The target is RNA pyrophosphohydrolase from Rhodobacterales.

Target sequence: MIRRVGEPPLKSQSYRLRPGVYAILPLKRRVLLTAQTNGALEFQLPGGGVDPGETSLQALYREVREEIGWSIARPRRLGAFRRFVHMPEYDMWAEKLCHVYVATPVRQICDPIEPDHITMVMHPDEAAQMLGNVGDQMFVKQHYGIL

Starting minibinder sequence: GRKLDAKDKKDERAILNKYLSIYETALQVFKGKVSDTKLSLYLAHIISEMSKKERKKFKALVKKGRNRVKRKLKALD

A model of the two together, with the target as the first chain:
């Protein structure tokens, strides 16, 4: 059973399943993240939704390139979590199924394509506190052995 | 899309006010006003590690996001 994080689903709402992929990207003693401003100011693991016709790995490579402009190698799935959110820009209530990977950042090959995102580099202790959702925090803490 | 009822509007307003608070904290840090909250202290440290170019970009995005939240709050009235 995949653990739910965040607010419980509203009983009166129907939620559409939305699979997504996200990466912990260690860079020396820090971790690559993104900050987004199209809703909250929120620090996030790079990633996003799996588009129709994509595999999870195809989506992971695409989203990391779009959000921070990096190529990555050797992705390994760590696990998953669920969160229930309202996405008013899509007129949708979503059950986000978030598959979390760890991967090796190889190099930054372009500027980020996604508007309203900026690339961030943080120490893992800071990331564990600043990441916007508890699921991302949980996986970073687990990967780096942070209490 | 689906119209929000009064309860949904109240819930959405509460969420947007939380977002606004976070944006305002970040903007206070850009003004050198750092509090002893974890958010403020971590933002101050992160911003201090940025180049002038990165800081300018981040500040602009924070302002844009704050203004977007304010507009969404007005739209709920």
């Amino acid at each position: 059973m995949i653990r739910r994080v965040g607010e419980p689903p509203l009983k009166s709402q129907s939620y559409r399943l939305r699979p997504g992929v996200y990466a912990i990207l260690p860079l020396k003693r820090r971790v690559l993240l993104t900050a987004q401003t199209n809703g909250a100011l929120e620090f996030q693991l790079p990633g996003g939704g799996v588009d129709p016709g994509e595999t999870s790995l195809q989506a992971l490579y695409r989203e990391v390139r779009e959000e921070i402009g990096w190529s990555i190698a050797r992705p390994r799935r760590l696990g998953a979590f669920r969160r229930f959110v309202h996405m008013p820009e899509y007129d949708m209530w979503a059950e986000k199924l978030c598959h979390v990977y760890v991967a090796t950042p190889v190099r930054q090959i372009c500027d980020p394509i996604e508007p309203d995102h900026i690339t961030m580099v943080m120490h893992p202790d800071e990331a564990a506190q600043m990441l916007g959702n508890v699921g991302d925090q949980m996986f970073v803490k687990q990967h780096y052995g942070i209490l | 899309g689906r119209k929000l009822d009064a309860k949904d509007k109240k819930d959405e307003r509460a969420i947007l006010n939380k977002y606004l608070s976070i944006y305002e904290t970040a903007l206070q840090v850009f003004k050198g006003k750092v509090s002893d909250t974890k958010l403020s202290l971590y933002l101050a440290h992160i911003i201090s590690e940025m180049s002038k170019k990165e800081r300018k970009k981040f500040k602009a995005l924070v302002k844009k996001g704050r203004n977007r939240v304010k507009r969404k709050l007005k739209a709920l009235d």

None of these binders has been made or assayed, and all structures and binding outcomes are computed predictions.

## Trial 1: Y23→K

According to the model, Y23→K in binder helix 1 likely diminishes binding greatly. The tyrosine lies against target A40 and L41 and hydrogen-bonds to the target backbone at T37, G39, A40 and L41. With lysine, the binder cannot be placed reliably, which suggests that a flexible, charged chain cannot stand in for a ring that positions a hydroxyl. The starting design remains the running best.

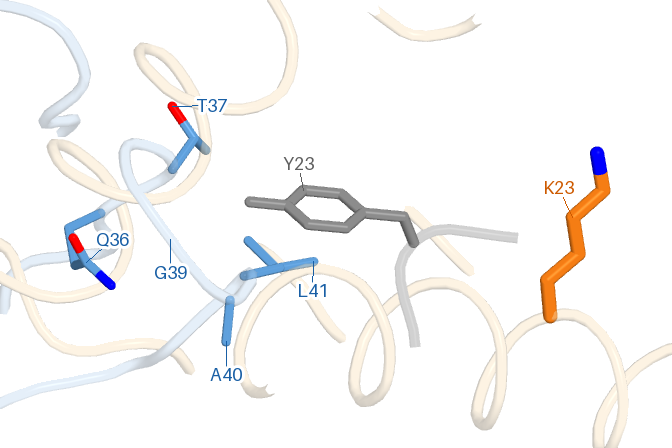
Y23→K overlaid on the earlier pose, with the old side chain gray, the new one orange, and target Q36, T37, G39, A40 and L41 blue. These views use one predicted model apiece and draw its polar contacts as dashes; the discussion ignores those that don't recur across predictions.

## Trial 2: L61→F

The helix 3 replacement L61→F is expected to weaken the complex and is not kept. Leucine rests on target D116 and I118, whereas the variant has no dependable bound arrangement. Both side chains are hydrophobic, so the size and rigidity of the ring are the likelier problem.

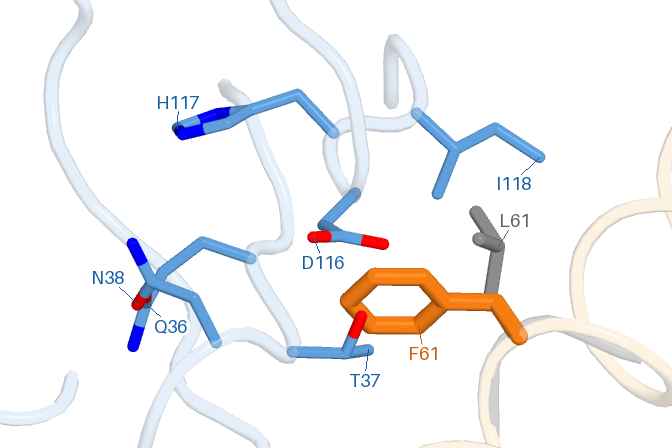
L61→F overlaid on the earlier pose, near target T37, D116 and I118.

## Trial 3: Y42→L

For Y42→L in helix 2, the prediction is strongly favorable. Leucine meets the same target residues as tyrosine, namely E126, Q129 and M130, so the contacts alone do not explain the gain. A smaller aliphatic side chain may simply sit better against this target helix and its methionine. The variant becomes the running best.

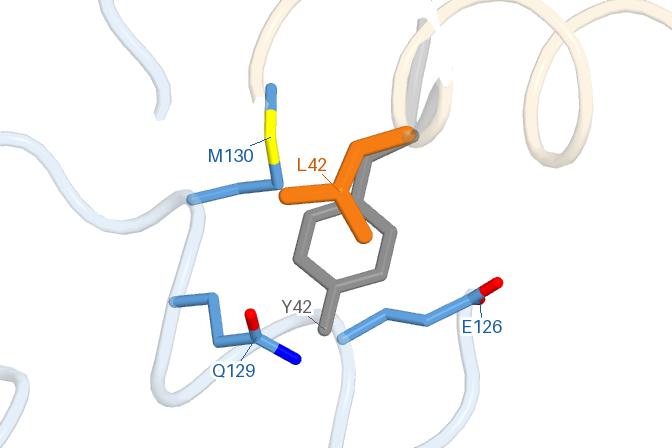
Y42→L beside target E126, Q129 and M130.

## Trial 4: I46→Y and G65→E

The predicted binding call for I46→Y in helix 2 with G65→E in helix 3 is a large loss. In the running best, I46 covers target M122 and M130, and G65 only grazes target T37. The variant's placement is uncertain. Either larger side chain could crowd the interface, but this trial cannot separate them, and neither is kept.

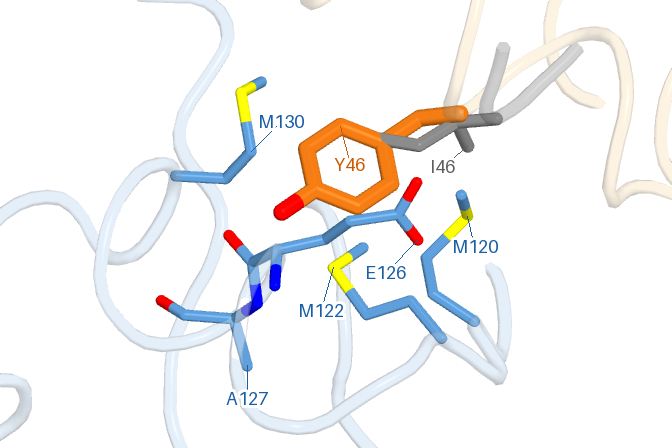
I46→Y overlaid on the earlier pose, near target M120, M122, E126 and M130.

## Trial 5: G65→S

When G65→S is applied alone, modelled binding weakens sharply. Glycine makes only marginal contact with target T37, yet serine leaves no trustworthy complex. Helix 3 may pass so close to the target loop that even a small side chain is in the way. Glycine stays.

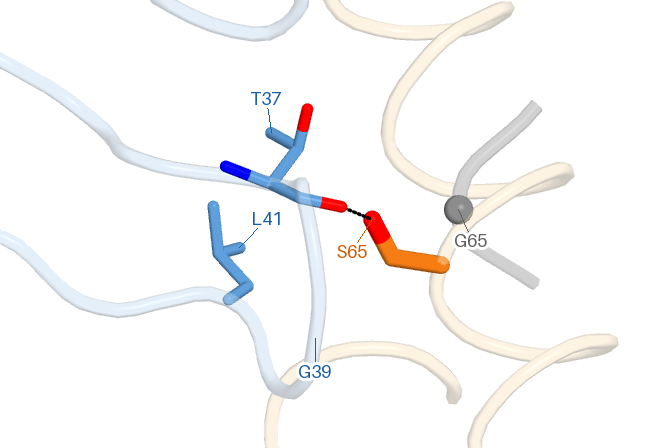
G65→S beside target T37, G39 and L41.

## Trial 6: K72→E

In silico, the affinity of the K72→E variant falls far below that of the running best. This helix 3 lysine merely brushes target N38, and the glutamate variant finds no well-defined position on the target. So faint a contact does not account for the loss, although the charge reversal may be unwelcome near a target surface that includes D116. Lysine is retained.

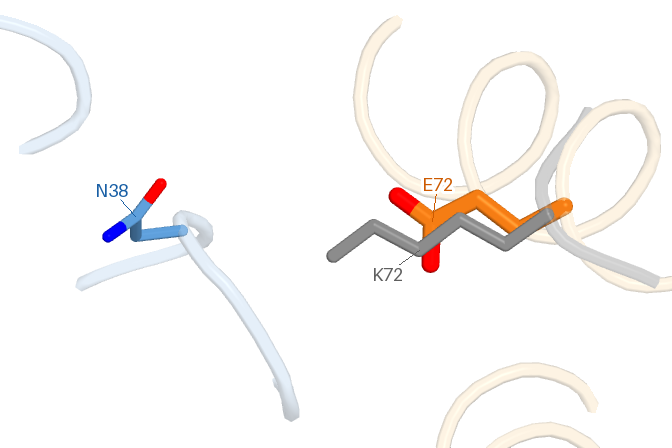
K72→E overlaid on the earlier pose, near target N38.

## Trial 7: R68→H

The model indicates that R68→H in helix 3 likely reduces binding by a wide margin. Arginine forms a salt bridge with target D116 and a hydrogen bond to the backbone of target T37. Histidine, shorter and mostly uncharged, holds no lasting contact. Binder L61 gains packing against target T37, but binder Y23, L43 and F58 lose theirs against target A40, F43 and I118, respectively. Arginine thus appears to help seat the whole interface, and it stays.

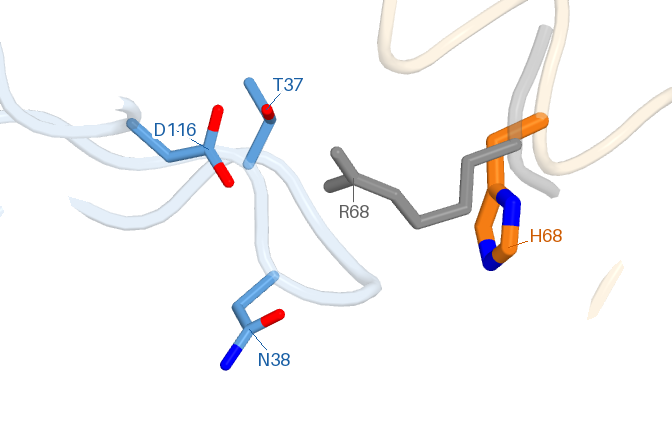
R68→H beside target T37, N38 and D116.

## Trial 8: E54→S

E54→S in helix 3 is expected to strengthen the complex. Both side chains scarcely reach target I118. Elsewhere, binder K57 settles against target I118, as it does in the starting design, and binder K38 loses its hydrogen bond to target Q129. Removing the glutamate may free the nearby K57 to face the target, though the contacts do not establish this. S54 joins L42 in the running best.

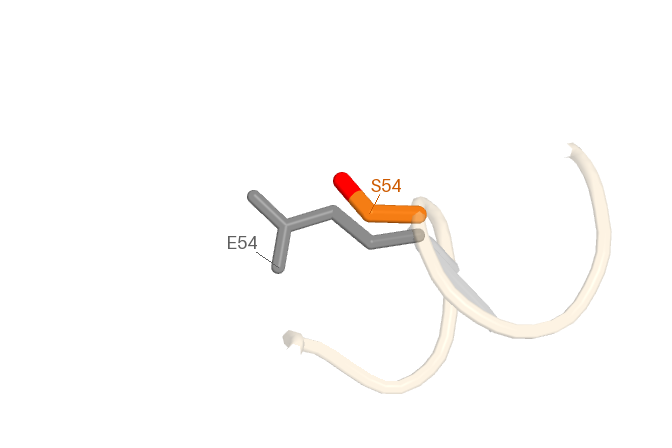
E54→S, with no target residue close enough to be drawn.

## Trial 9: Y19→L and E49→Y

Pairing Y19→L in helix 1 with E49→Y in helix 2 is computed to be highly unfavorable. The replacements remove both a ring lying on target G39 and A40 and a salt bridge to target R30, and no reliable complex emerges. Either loss could be responsible. The running best is unchanged.

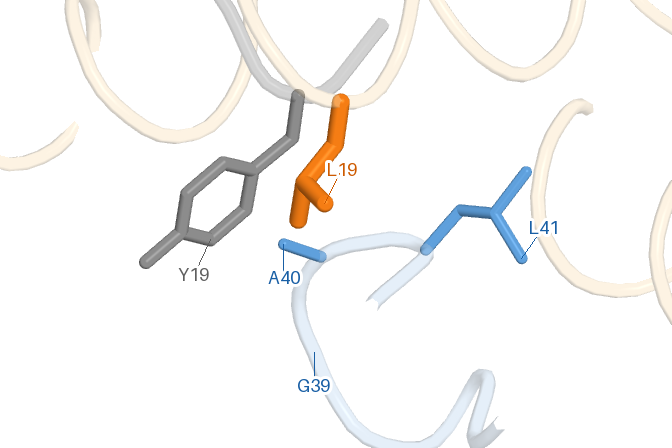
Y19→L overlaid on the earlier pose, near target G39, A40 and L41.

## Trial 10: L42→Y and K57→L

The computed call for L42→Y in helix 2 with K57→L in helix 3 is a large loss of binding. Beforehand, L42 contacts target E126, Q129 and M130, and K57 leans on target I118; afterward, the binding mode is unresolved. Restoring tyrosine undoes the replacement from trial 3 and probably contributes, but the share due to K57→L is unknown. Both are discarded.

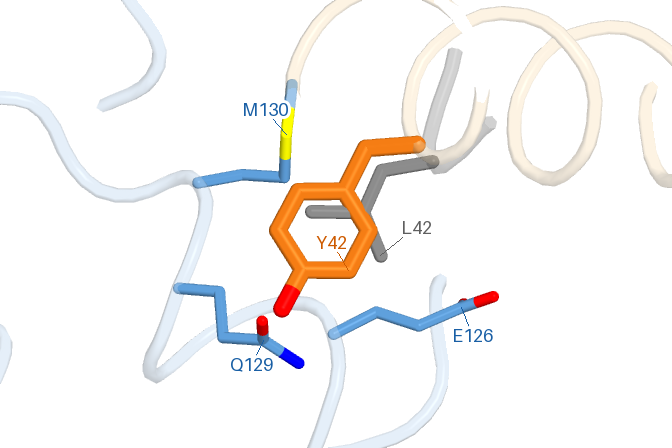
L42→Y overlaid on the earlier pose, near target E126, Q129 and M130.

## Trial 11: E49→K and F58→A

With E49→K in helix 2 and F58→A in helix 3 applied, the hold on the target is predicted to weaken greatly. The first turns the salt-bridge partner of target R30 into a like charge, and the second removes a ring that rests on target L41 and I118. The model cannot place this variant with confidence. Repulsion and a hydrophobic gap are both plausible causes, and neither replacement is carried forward.

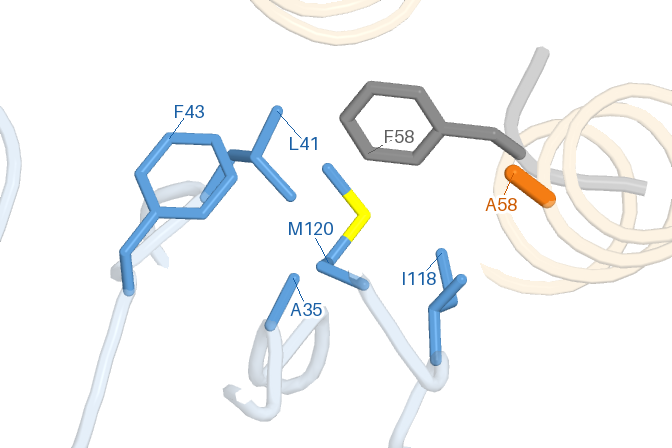
F58→A beside target L41, F43, I118 and M120.

## Trial 12: L39→I and L42→K

In silico, affinity with L39→I and L42→K, both in helix 2, declines relative to the running best. L39 sits against target M130, which isoleucine hardly reaches. K42 keeps the packing with target Q129 and M130 and adds a hydrogen bond to Q129, but gives up target E126. Binder L43 also loses contact with target M130. Poorer hydrophobic coverage of that methionine may outweigh the new bond. The pair is dropped.

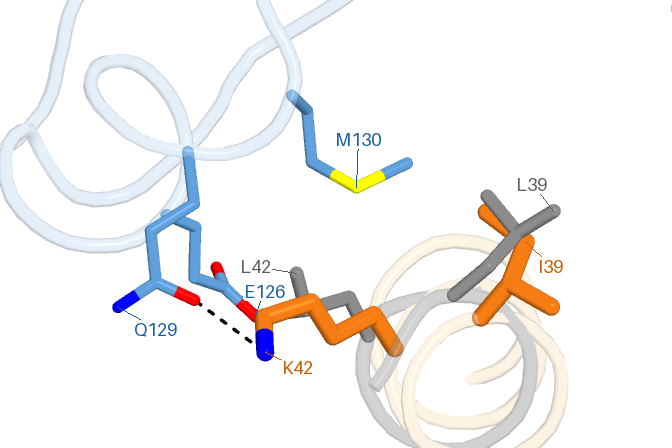
L39→I and L42→K beside target E126, Q129 and M130.

## Trial 13: Y23→V

Judging by the model, Y23→V in helix 1 likely impairs binding severely. Tyrosine here packs against target T37, A40 and L41 while hydrogen-bonding to that loop's backbone, and the valine variant has no credible placement. Since neither lysine nor a small hydrophobic residue substitutes, the site seems to depend on tyrosine's ring, its hydroxyl or both. Y23 is retained.

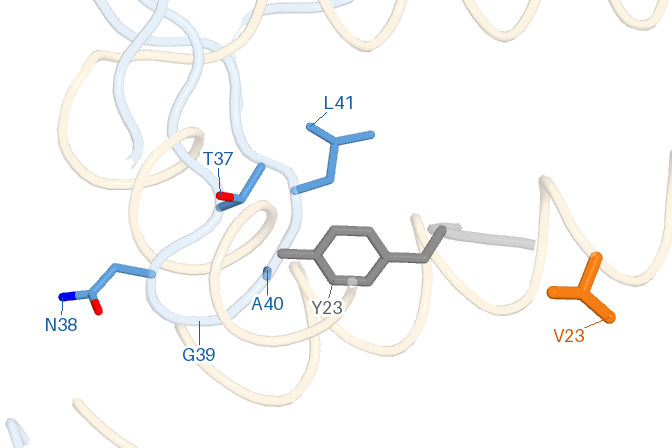
Y23→V overlaid on the earlier pose, near target T37, G39, A40 and L41.

## Trial 14: Q28→N

Q28→N in helix 1 is expected to leave the strength of the complex about the same. Neither amide makes a persistent contact with the target, so shortening the side chain by a methylene presumably disturbs little. The running best keeps Q28.

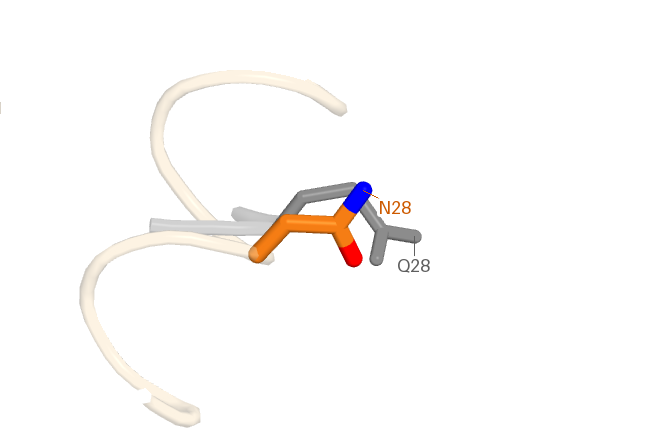
Q28→N, with no target residue close enough to be drawn.

## Trial 15: K57→W

For K57→W in helix 3, the prediction is strongly unfavorable. Tryptophan lies on target I118, as the hydrocarbon stem of lysine does, so the contacts leave the result unexplained. The added bulk or the lost positive charge might matter. Lysine stays.

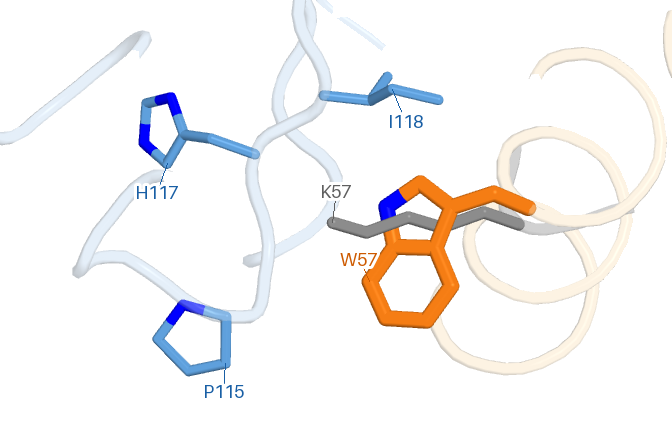
K57→W beside target P115, H117 and I118.

## Trial 16: I15→T and I22→V

The modelled binding call for I15→T with I22→V, both in helix 1, is a gain. Position 15 has no stable target contact before or after, and valine preserves isoleucine's packing against target L41. Binder F58 now also reaches target M120, while binder E49 comes close to the like charge of target E126. A small shift in seating may improve packing enough to offset that repulsion, but neither replacement can be credited alone. Both enter the running best.

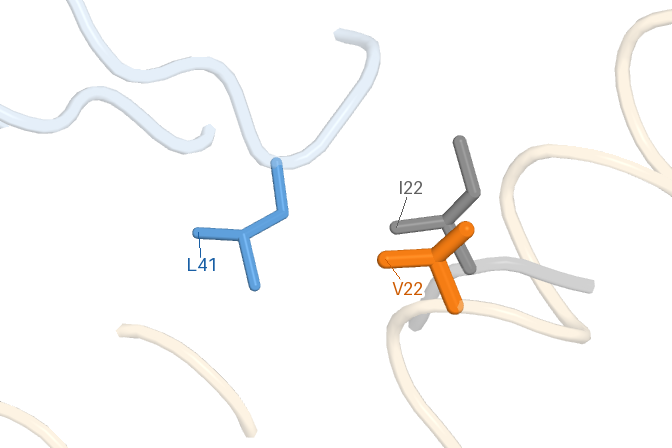
I22→V beside target L41.

## Trial 17: Y19→N and K64→R

When Y19→N in helix 1 and K64→R in helix 3 are applied, binding is expected to weaken substantially. Tyrosine spans target G39 and A40, whereas asparagine reaches only A40. Arginine keeps lysine's charge but loses its salt bridge to target D116 and finds no other steady partner. Binder E49 is no longer close to target E126, a relief that apparently does not compensate. The two effects cannot be separated, and the pair is not kept.

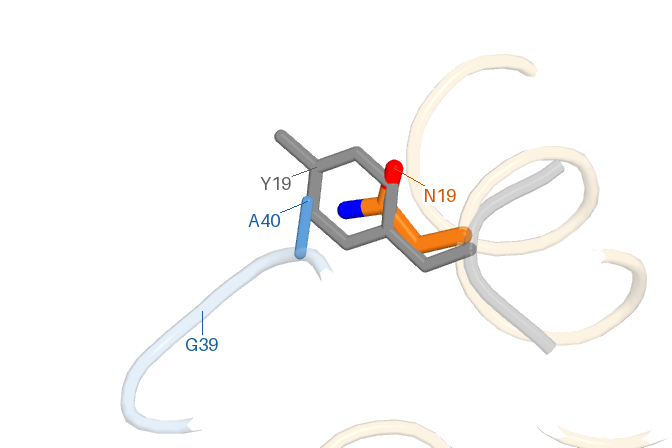
Y19→N beside target G39 and A40.

## Trial 18: F58→Y

In silico, the F58→Y variant's affinity drops far below that of the running best. This helix 3 phenylalanine nestles among target L41, I118 and M120. Tyrosine keeps I118 but trades the others for target T119, hydrogen-bonding to its backbone. Binder L61 loses a backbone hydrogen bond to target T37, and binder E49 parts from target E126. The hydroxyl may draw the ring out of its hydrophobic seat to reach a polar partner. F58 stays.

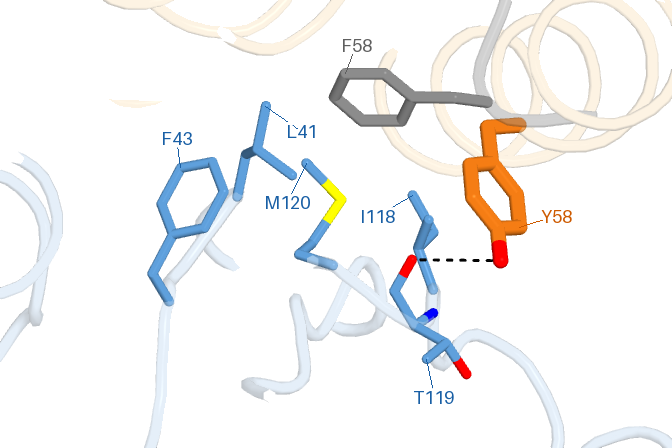
F58→Y beside target L41, F43, I118, T119 and M120.

## The resulting design

The overall best is the trial 16 variant, which carries I15→T, I22→V, Y42→L and E54→S. It is predicted to bind far better than the starting design, and its interface is modelled with confidence.

Final sequence: GRKLDAKDKKDERATLNKYLSVYETALQVFKGKVSDTKLSLLLAHIISEMSKKSRKKFKALVKKGRNRVKRKLKALD

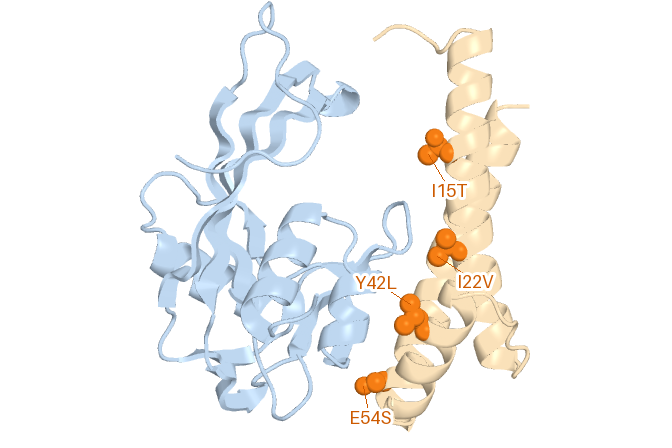
The whole final complex, with the target pale blue, the binder pale orange and the side chains that differ from the start as orange spheres.

## What the target wants from a binder

At the target loop from T37 to L41, the predictions favor tyrosine at binder position 23, where it combines packing with hydrogen bonds to the backbone. Binder Y19 and V22 cover the same loop, though neither position is varied alone. Glycine is preferred to serine at binder position 65, probably for lack of room.

Around target M122 and M130, the favored surface is aliphatic, formed by binder L39, L42, L43 and I46. The clearest evidence is the preference for leucine over tyrosine at position 42. At the polar rim, binder H45 hydrogen-bonds to target E126, and binder E49 engages target R30 and H123.

Around target I118, the predictions favor phenylalanine at binder position 58, leucine at 61 and lysine at 57, with serine rather than glutamate at 54. Positive charge suits the later part of helix 3, where binder K64 and R68 pair with target D116 and binder K72 is preferred to glutamate despite little direct contact.

The changes to avoid in the binder are larger side chains at 57, 61 or 65, a hydroxyl on the ring at 58, and removal of Y23 or the basic residues at 68 and 72. In these predictions, a new hydrogen bond does not make up for the hydrophobic packing lost alongside it.